Biochemist: A tryptophan on one of the target's strands offers a broad ring to lean on, while another patch of the site mixes greasy helix residues with arginines. This is a Zn-ribbon domain-containing OB-fold protein from Alphaproteobacteria, paired with an 87-residue minibinder.

The target reads: MKHQVSLEYSLAKGWLAPWIEGLRQGKAIASHCKTCGGAQFPPLRLCPDCRTPSDGWVTLSGRAAIQWRTTGADGDFAVAKFEGAHGATVLRSAHLPPDAAHGRLRACPEGPPILQLEPEPDL

The starting binder reads: GKKVKIFFVQFKDKKTGDIFRIQVATLKDDDGKPRIIAANPLPVDGDSDDEIAAITIEDGKYVNIETINGKKLKVKVDKNLIFTLVN

Structure prediction before any mutation:
Amino acid sequence: MKHQVSLEYSLAKGWLAPWIEGLRQGKAIASHCKTCGGAQFPPLRLCPDCRTPSDGWVTLSGRAAIQWRTTGADGDFAVAKFEGAHGATVLRSAHLPPDAAHGRLRACPEGPPILQLEPEPDL
Amino acid sequence: GKKVKIFFVQFKDKKTGDIFRIQVATLKDDDGKPRIIAANPLPVDGDSDDEIAAITIEDGKYVNIETINGKKLKVKVDKNLIFTLVN
């Protein structure tokens, strides 16, 4: 990204602080809904299905199935479903092979937090 | 063939100056109207008095947003991929 606007807000002080810390470490910190039994990533204070307030945090594997990808002037993006997450997530992608079916949440240890997918290592 | 487009959508509350940012993905089949298939907040670095608490997609046409401080926002996408705020 050639240019990223960073307003002087601190999400690290609020309810989303675990999410931001997770992004720095490459951990997929999600909100959990006890009523529905699912997780939301990115996390949300209210469950989109039943509107119950989140009862806490779960750490998802960080692996995601790539549903769609795009390339454009503003960079590369993916729509991917993280394992354990209720819905799909729109996020940036970095160096995904053209035929990759999966990716992994990329750590962003410094600077503004970035929600970004990277290649899954072969095993 | 099917085509996916990604949009950055920003909302600014004129009274408070609060800014909310989301990413939205649309999918369009060859002859179909675009529909919203995913929407989620962007991470931001900084302090905020308000934040997105819930996002839902309605009928592939609207994104409904509720904030911690009780704001309710509804965004519509039209056939030309123009995003407008619905009062």

Structural biologist: All structures and binding effects here are predictions from modelled interfaces, not measurements. Changes are always in the binder, and the residues they touch are the target's. Each round is compared with the incumbent, the best design so far.

Biochemist: Take R21Q with E66K. Arg21 grazes Val5, and Glu66 forms a salt bridge with Arg51.

Structural biologist: Computed binding goes down. Gln21 has no steady partner, and Lys66 reaches Leu46 but sits near Arg51. Trading attraction for repulsion probably contributes.

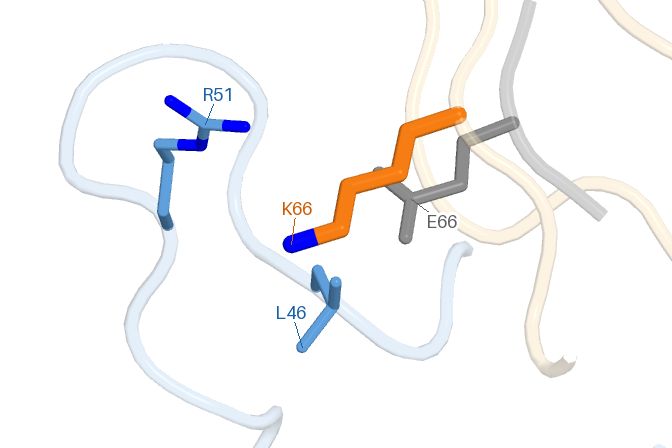
E66K beside target Leu46 and Arg51, with the old side chain gray, the new one orange and target residues blue. These views use one predicted model apiece and draw its polar contacts as dashes; only those that persist from model to model count as bonds in the text.

Biochemist: D47E and A53P? Loop residue Asp47 brushes Tyr9, Ser10 and Lys13. Ala53, on the fourth strand, hydrogen-bonds backbone to backbone with Arg45 and Leu46 and rests against Leu46.

Structural biologist: The model finds this far less likely to bind and cannot place it reliably. Proline lacks an amide hydrogen, so it may break that backbone pairing.

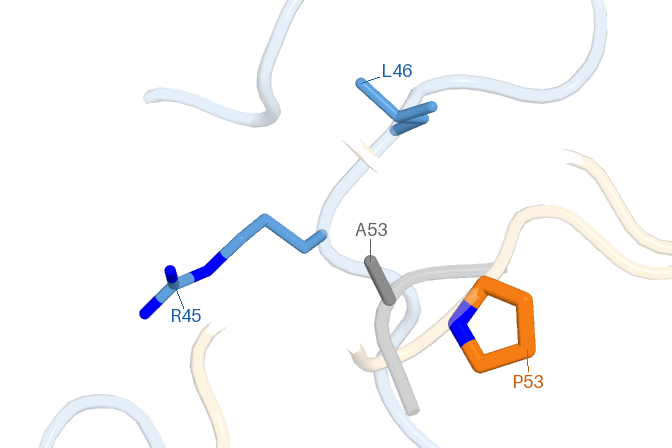
A53P with target Arg45 and Leu46.

Biochemist: What about V4W and D45L? Val4, on the first strand, meets Trp68 and Thr70. Loop residue Asp45 pairs with Arg24 and touches Pro113.

Structural biologist: The modelled interface deteriorates. Trp4 spreads onto Arg69, Phe77, Ala78 and Val79 and bonds to the Arg69 backbone, but Leu45 finds no partner and binder Lys2 leaves Trp68. The lost salt bridge may outweigh the added packing.

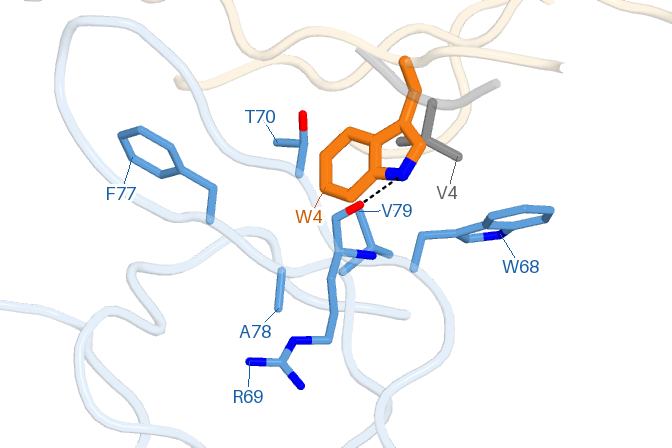
V4W among target Trp68, Arg69, Thr70 and Phe77 to Val79.

Biochemist: Now L27E, where the second strand leans on Trp68, with A53R at the backbone pairing.

Structural biologist: That is expected to hurt badly, and no convincing placement emerges. A carboxylate suits an aromatic face poorly, and Arg53 would bring positive charge toward Arg45. Either could be responsible.

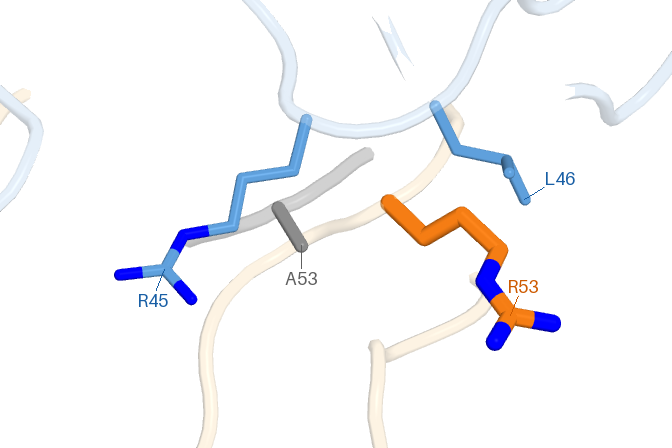
A53R with target Arg45 and Leu46.

Biochemist: F8H, P43S and D47S? Phe8 lies against Phe77, loop residue Pro43 nestles among Trp19, Leu23, Pro113 and Leu115, and Asp47 makes only glancing contacts.

Structural biologist: It is expected to be a weaker binder. The binder shifts, His8 and Ser47 hold nothing steadily, and Ser43 merely skims Ser10. Polar replacements seem to give up the hydrophobic anchors.

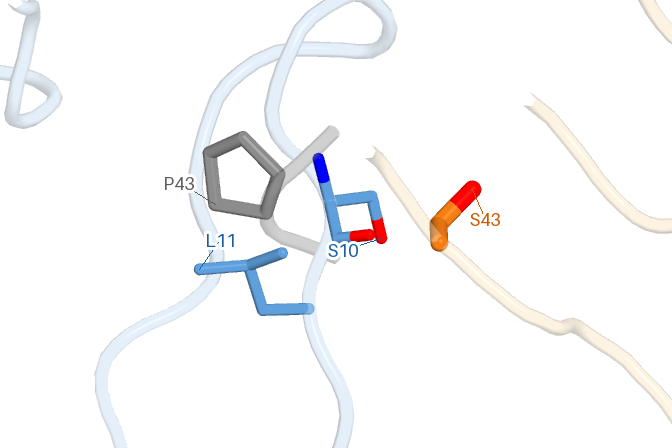
P43S near target Ser10 and Leu11, with the old binder overlaid on the new pose.

Biochemist: Then I37S and T56Q. Ile37, on the third strand, grazes Trp68, and Thr56 rests on Pro48.

Structural biologist: Computed binding falls sharply, with no trustworthy pose. Such modest contacts hardly explain it; losing two β-branched residues might unsettle the binder's strands.

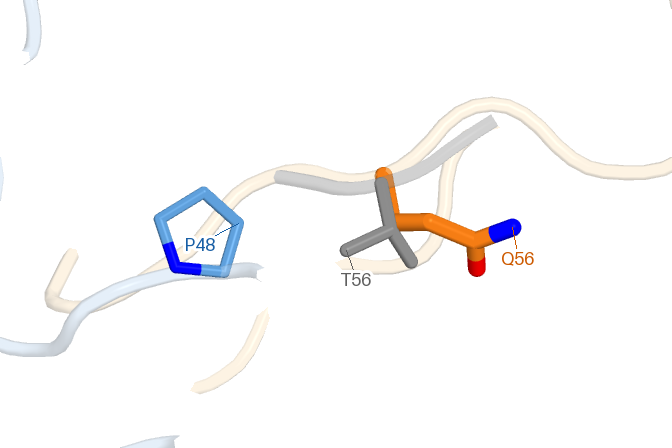
T56Q with target Pro48.

Biochemist: How about V4I, P43H and E51P? Val4 sits on Trp68 and Thr70, Pro43 in its hydrophobic patch, and loop residue Glu51 touches Leu16 and pairs with Arg45.

Structural biologist: By the model, binding is less likely. Ile4 adds Arg69 and Val79, but Pro51 holds nothing. In a shifted pose, His43 meets Leu16 and Trp19 and bonds to the backbone of the target's own Pro43. The loop losses plausibly dominate.

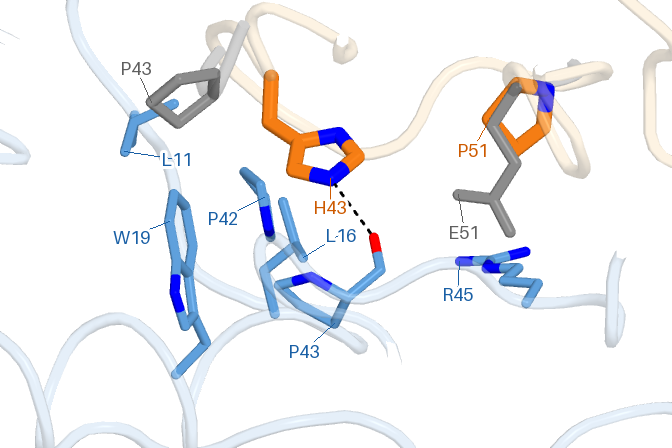
P43H and E51P near target Leu16, Trp19, Pro43 and Arg45, with the old binder overlaid on the new pose.

Biochemist: A25L and S48N? Ala25, on the second strand, just reaches Val79 and Val90, while Ser48 has no steady partner.

Structural biologist: The modelled interface deteriorates severely. Asn48 stays free and Leu25 packs against both valines, but the binder moves. Its Lys2 and Leu27 leave Trp68, and its Asn40 loses a hydrogen bond to the Val90 backbone. Leucine may wedge the surfaces apart.

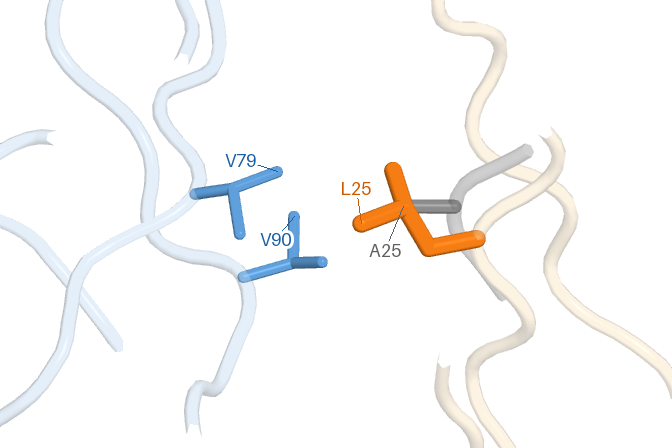
A25L against target Val79 and Val90.

Biochemist: Consider V4A with A53S, at the Trp68 contact and the backbone pairing.

Structural biologist: Expect a much weaker binder. Ala4 only skims its neighbours, and Ser53 keeps the backbone bonds but loses the packing on Leu46. Both sites give up nonpolar contact, the likely cost.

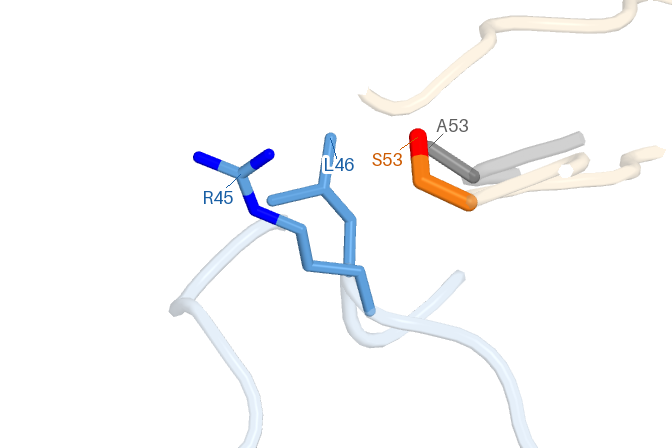
A53S with target Arg45 and Leu46.

Biochemist: And V4L with V75A? Val4 touches Trp68 and Thr70; Val75, on the sixth strand, has no steady target contact.

Structural biologist: Computed binding goes up, making this the incumbent. Leu4 adds Arg69 and Val79, and Ala75 stays clear. Binder Ile6 gains Thr70, Ile37 settles on Trp68, and Glu51 bonds to the Trp15 backbone. Leucine's reach is a plausible reason, though isoleucine made the same contacts in different company and V75A may contribute.

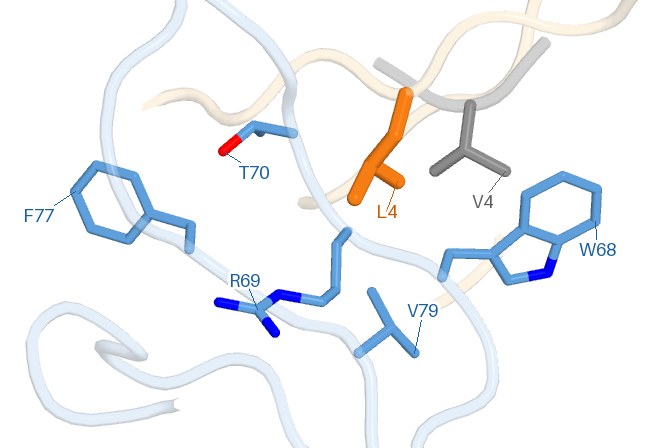
V4L among target Trp68, Arg69, Thr70, Phe77 and Val79.

Biochemist: P43E and K76E? Pro43 rests on Trp19, Leu23 and Pro113, and Lys76 has no regular partner.

Structural biologist: The pair is expected to hurt greatly. The binder shifts, Glu43 ends up on Tyr9, and Glu76 stays free. Binder Glu51 regains its salt bridge with Arg45, but Pro41 leaves Leu44. A charge presumably cannot settle in proline's greasy patch.

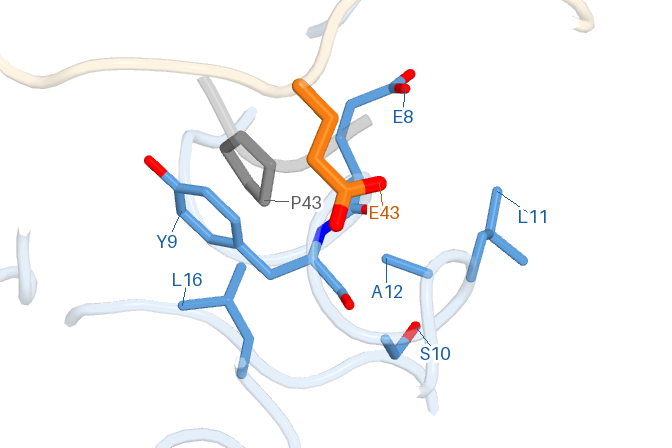
P43E near target Glu8 to Ala12 and Leu16, with the old binder overlaid on the new pose.

Biochemist: Next, F7N and R21K. Phe7, on the first strand, holds nothing on the target, and Arg21 now touches Leu7.

Structural biologist: The modelled interface improves, and both changes are kept. Neither new residue has a steady partner, and binder Asn40 loses Thr89, so the contacts don't explain the gain.

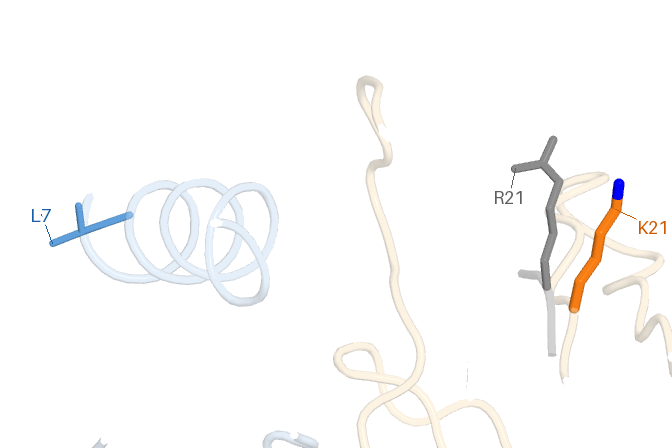
R21K with target Leu7.

Biochemist: I6V, K21Y and I55V? Ile6 lies on Phe77 and Val90, Lys21 is free, and Ile55 meets Leu44.

Structural biologist: This is expected to be a stronger binder and becomes the incumbent. The valines keep those partners, and Tyr21 stays free. Binder Leu4 gains Ala78, and Lys5 forms a salt bridge with Asp74. Slimmer side chains may let the sheet sit closer, but no single change can be credited.

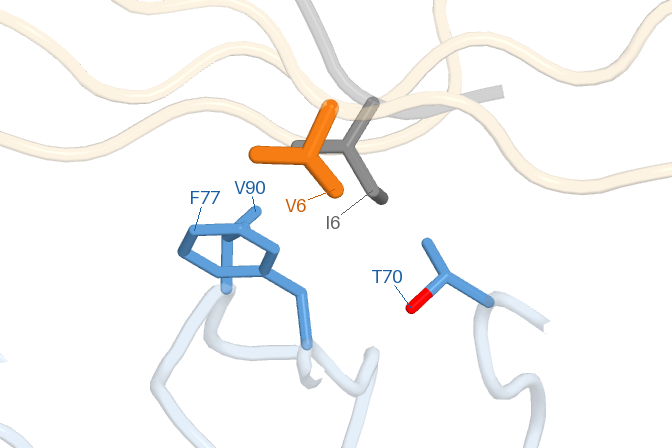
I6V with target Thr70, Phe77 and Val90.

Biochemist: What of D45F and E66F? Those acids pair with Arg24 and Arg51, respectively.

Structural biologist: Computed binding drops. Phe45 finds Leu16 and Trp19, Phe66 lies against Arg51, and binder Glu51 leaves Gly14 and Leu16. Aromatic packing apparently does not repay the lost salt bridges.

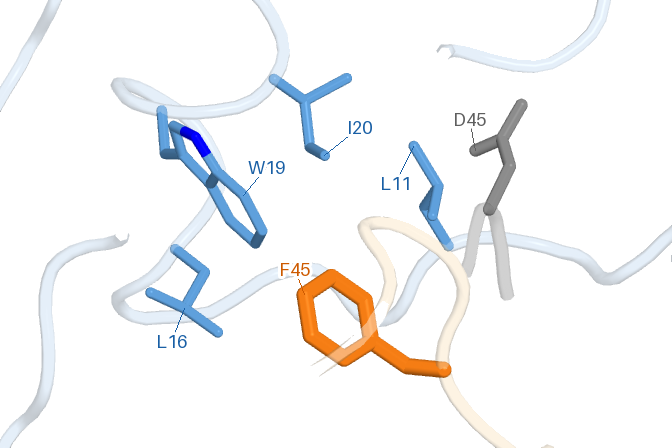
D45F near target Leu11, Leu16, Trp19 and Ile20, with the old binder overlaid on the new pose.

Biochemist: A54L and T56Y, both on the fourth strand? Ala54 touches Leu46, and Thr56 now only grazes Pro48.

Structural biologist: Computed binding is essentially unchanged, so the incumbent stays. Leu54 adds Pro48 and Tyr56 holds nothing, while binder Ala53 loses its packing on Leu46 and Lys72 nears the like-charged Arg51. Gains and losses seem to cancel.

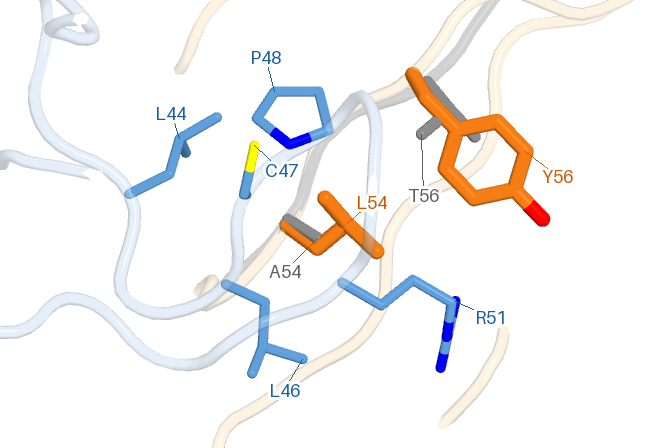
A54L and T56Y near target Leu44, Leu46, Pro48 and Arg51.

Biochemist: Now N40L and P41V, on the third strand. Asn40 touches Pro42 and Val90 and bonds to the Val90 backbone; Pro41 meets Trp19 and Leu44.

Structural biologist: The model rates binding far less likely. Leu40 adds Leu115 but loses the hydrogen bond, Val41 disengages, and binder Gln23 and Ala25 leave Val90. This stretch probably needs a precise fit more than extra grease.

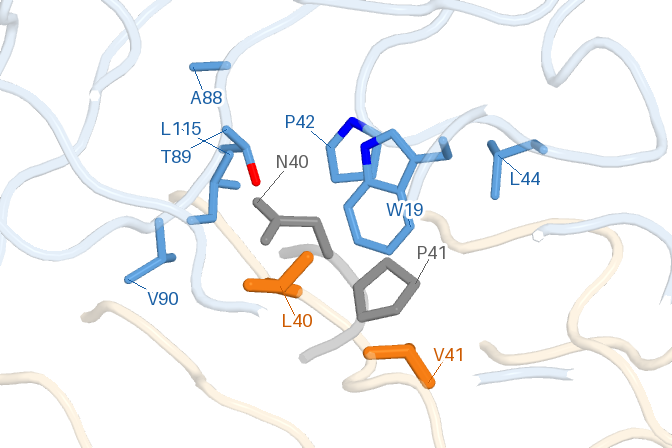
N40L and P41V near target Trp19, Pro42, Leu44, Val90 and Leu115.

Biochemist: L4V, L42D and V77I? Leu4 spans Trp68 to Thr70, Ala78 and Val79. Loop residue Leu42 brushes Trp19, and Val77 has no steady partner.

Structural biologist: Computed binding plunges, and the placement becomes uncertain. Valine at position 4 was workable in the starting design, so a new charge near Trp19 may share the blame.

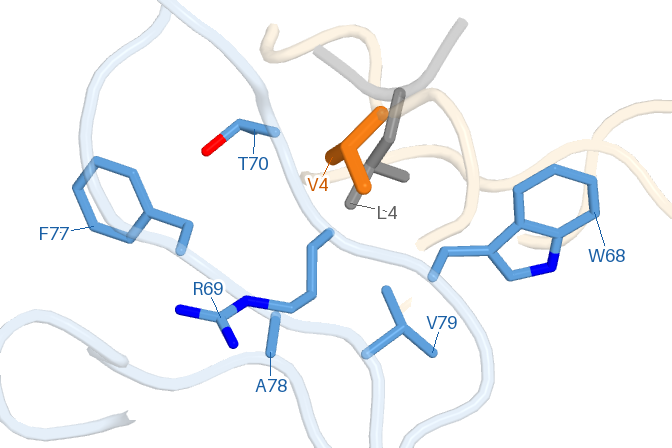
L4V near target Trp68 to Thr70 and Phe77 to Val79, with the variant overlaid on the earlier pose.

Biochemist: V44T with A53D? Loop residue Val44 skims Ile20 and Pro113, and Ala53 still pairs with Arg45 and Leu46.

Structural biologist: These are expected to hurt. Thr44 skims the same residues, and Asp53 keeps the backbone bonds and even adds a salt bridge with Arg45. Yet binder Pro41 leaves Trp19 and Leu4 leaves Ala78. Perhaps those losses, or the cost of stripping water from a carboxylate, outweigh it.

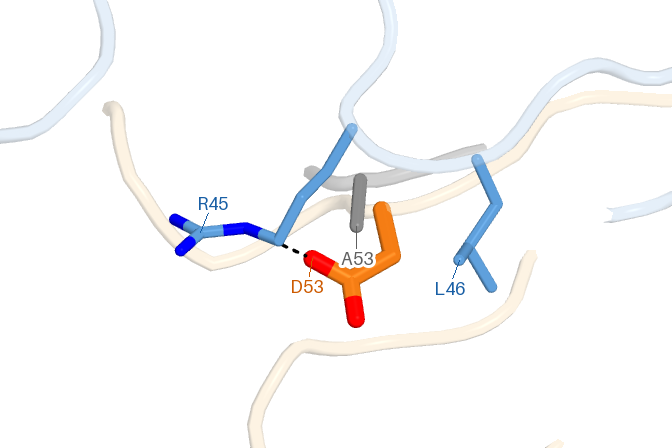
A53D with target Arg45 and Leu46.

Biochemist: And A38Y, L42H and P43I? Ala38 touches Val79, Leu42 brushes Trp19, and Pro43 sits among Trp19, Leu23 and Pro113 to Leu115.

Structural biologist: The modelled interface deteriorates drastically and the pose moves. Tyr38 lies along Ala88 to Val90, hydrogen-bonding to Thr89, but His42 and Ile43 only skim the region around Tyr9, and binder Asn40 loses its Val90 bond. Even hydrophobic isoleucine leaves the patch, hinting that proline's shape matters, though tyrosine's bulk could also displace the binder.

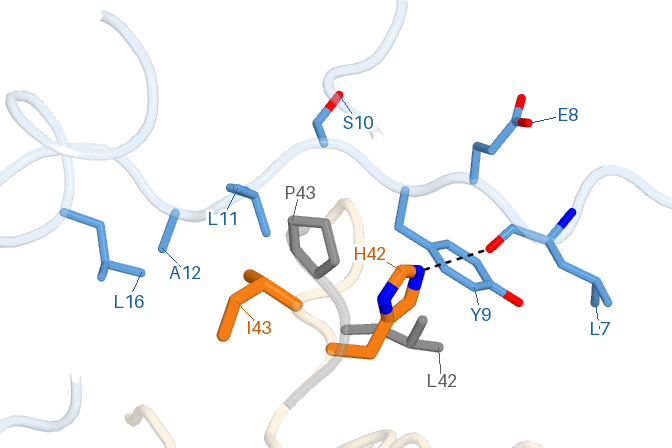
P43I and L42H near target Leu7 to Ala12 and Leu16, with the old binder overlaid on the new pose.

Biochemist: Which design comes out best overall?

Structural biologist: The one carrying V4L, I6V, F7N, R21Y, I55V and V75A. It is predicted to bind far better than the start, with a confidently modelled interface.

Its sequence is: GKKLKVNFVQFKDKKTGDIFYIQVATLKDDDGKPRIIAANPLPVDGDSDDEIAAVTIEDGKYVNIETINGKKLKAKVDKNLIFTLVN

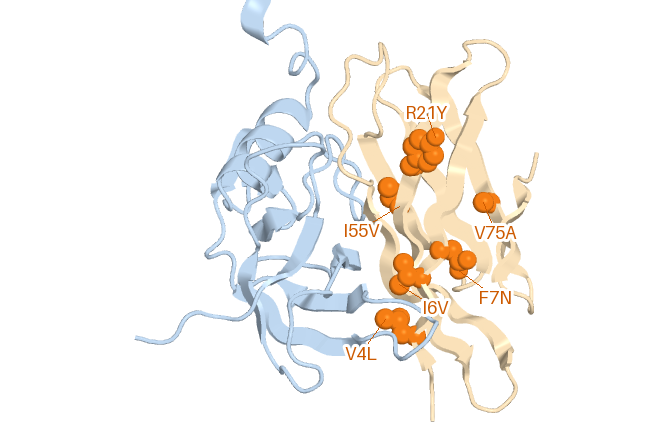
The final complex, with the target pale blue, the binder pale orange and side chains differing from the start as orange spheres.

Biochemist: So what does this target want from a binder?

Structural biologist: Changes came in groups, so individual preferences are inferences. The predictions favor hydrophobic cover over the target's strands: binder Leu4, Leu27 and Ile37 around Trp68, Val6 and Phe8 on Phe77, and small residues at 25 and 38 facing Val90 and Val79. They favor Asn40 bonding to the Val90 backbone, prolines at 41 and 43 against Trp19, Ala53 pairing with the backbone of Arg45 and Leu46, and Val55 on Leu44.

Around these, they favor complementary charges: binder Asp45 for Arg24, Glu66 for Arg51 and Lys5 for Asp74. They argue against bulk at 25, polar residues on the hydrophobic anchors, positive charge near the target's arginines, and replacing binder Pro43 or Ala53, even when the substitute makes new contacts.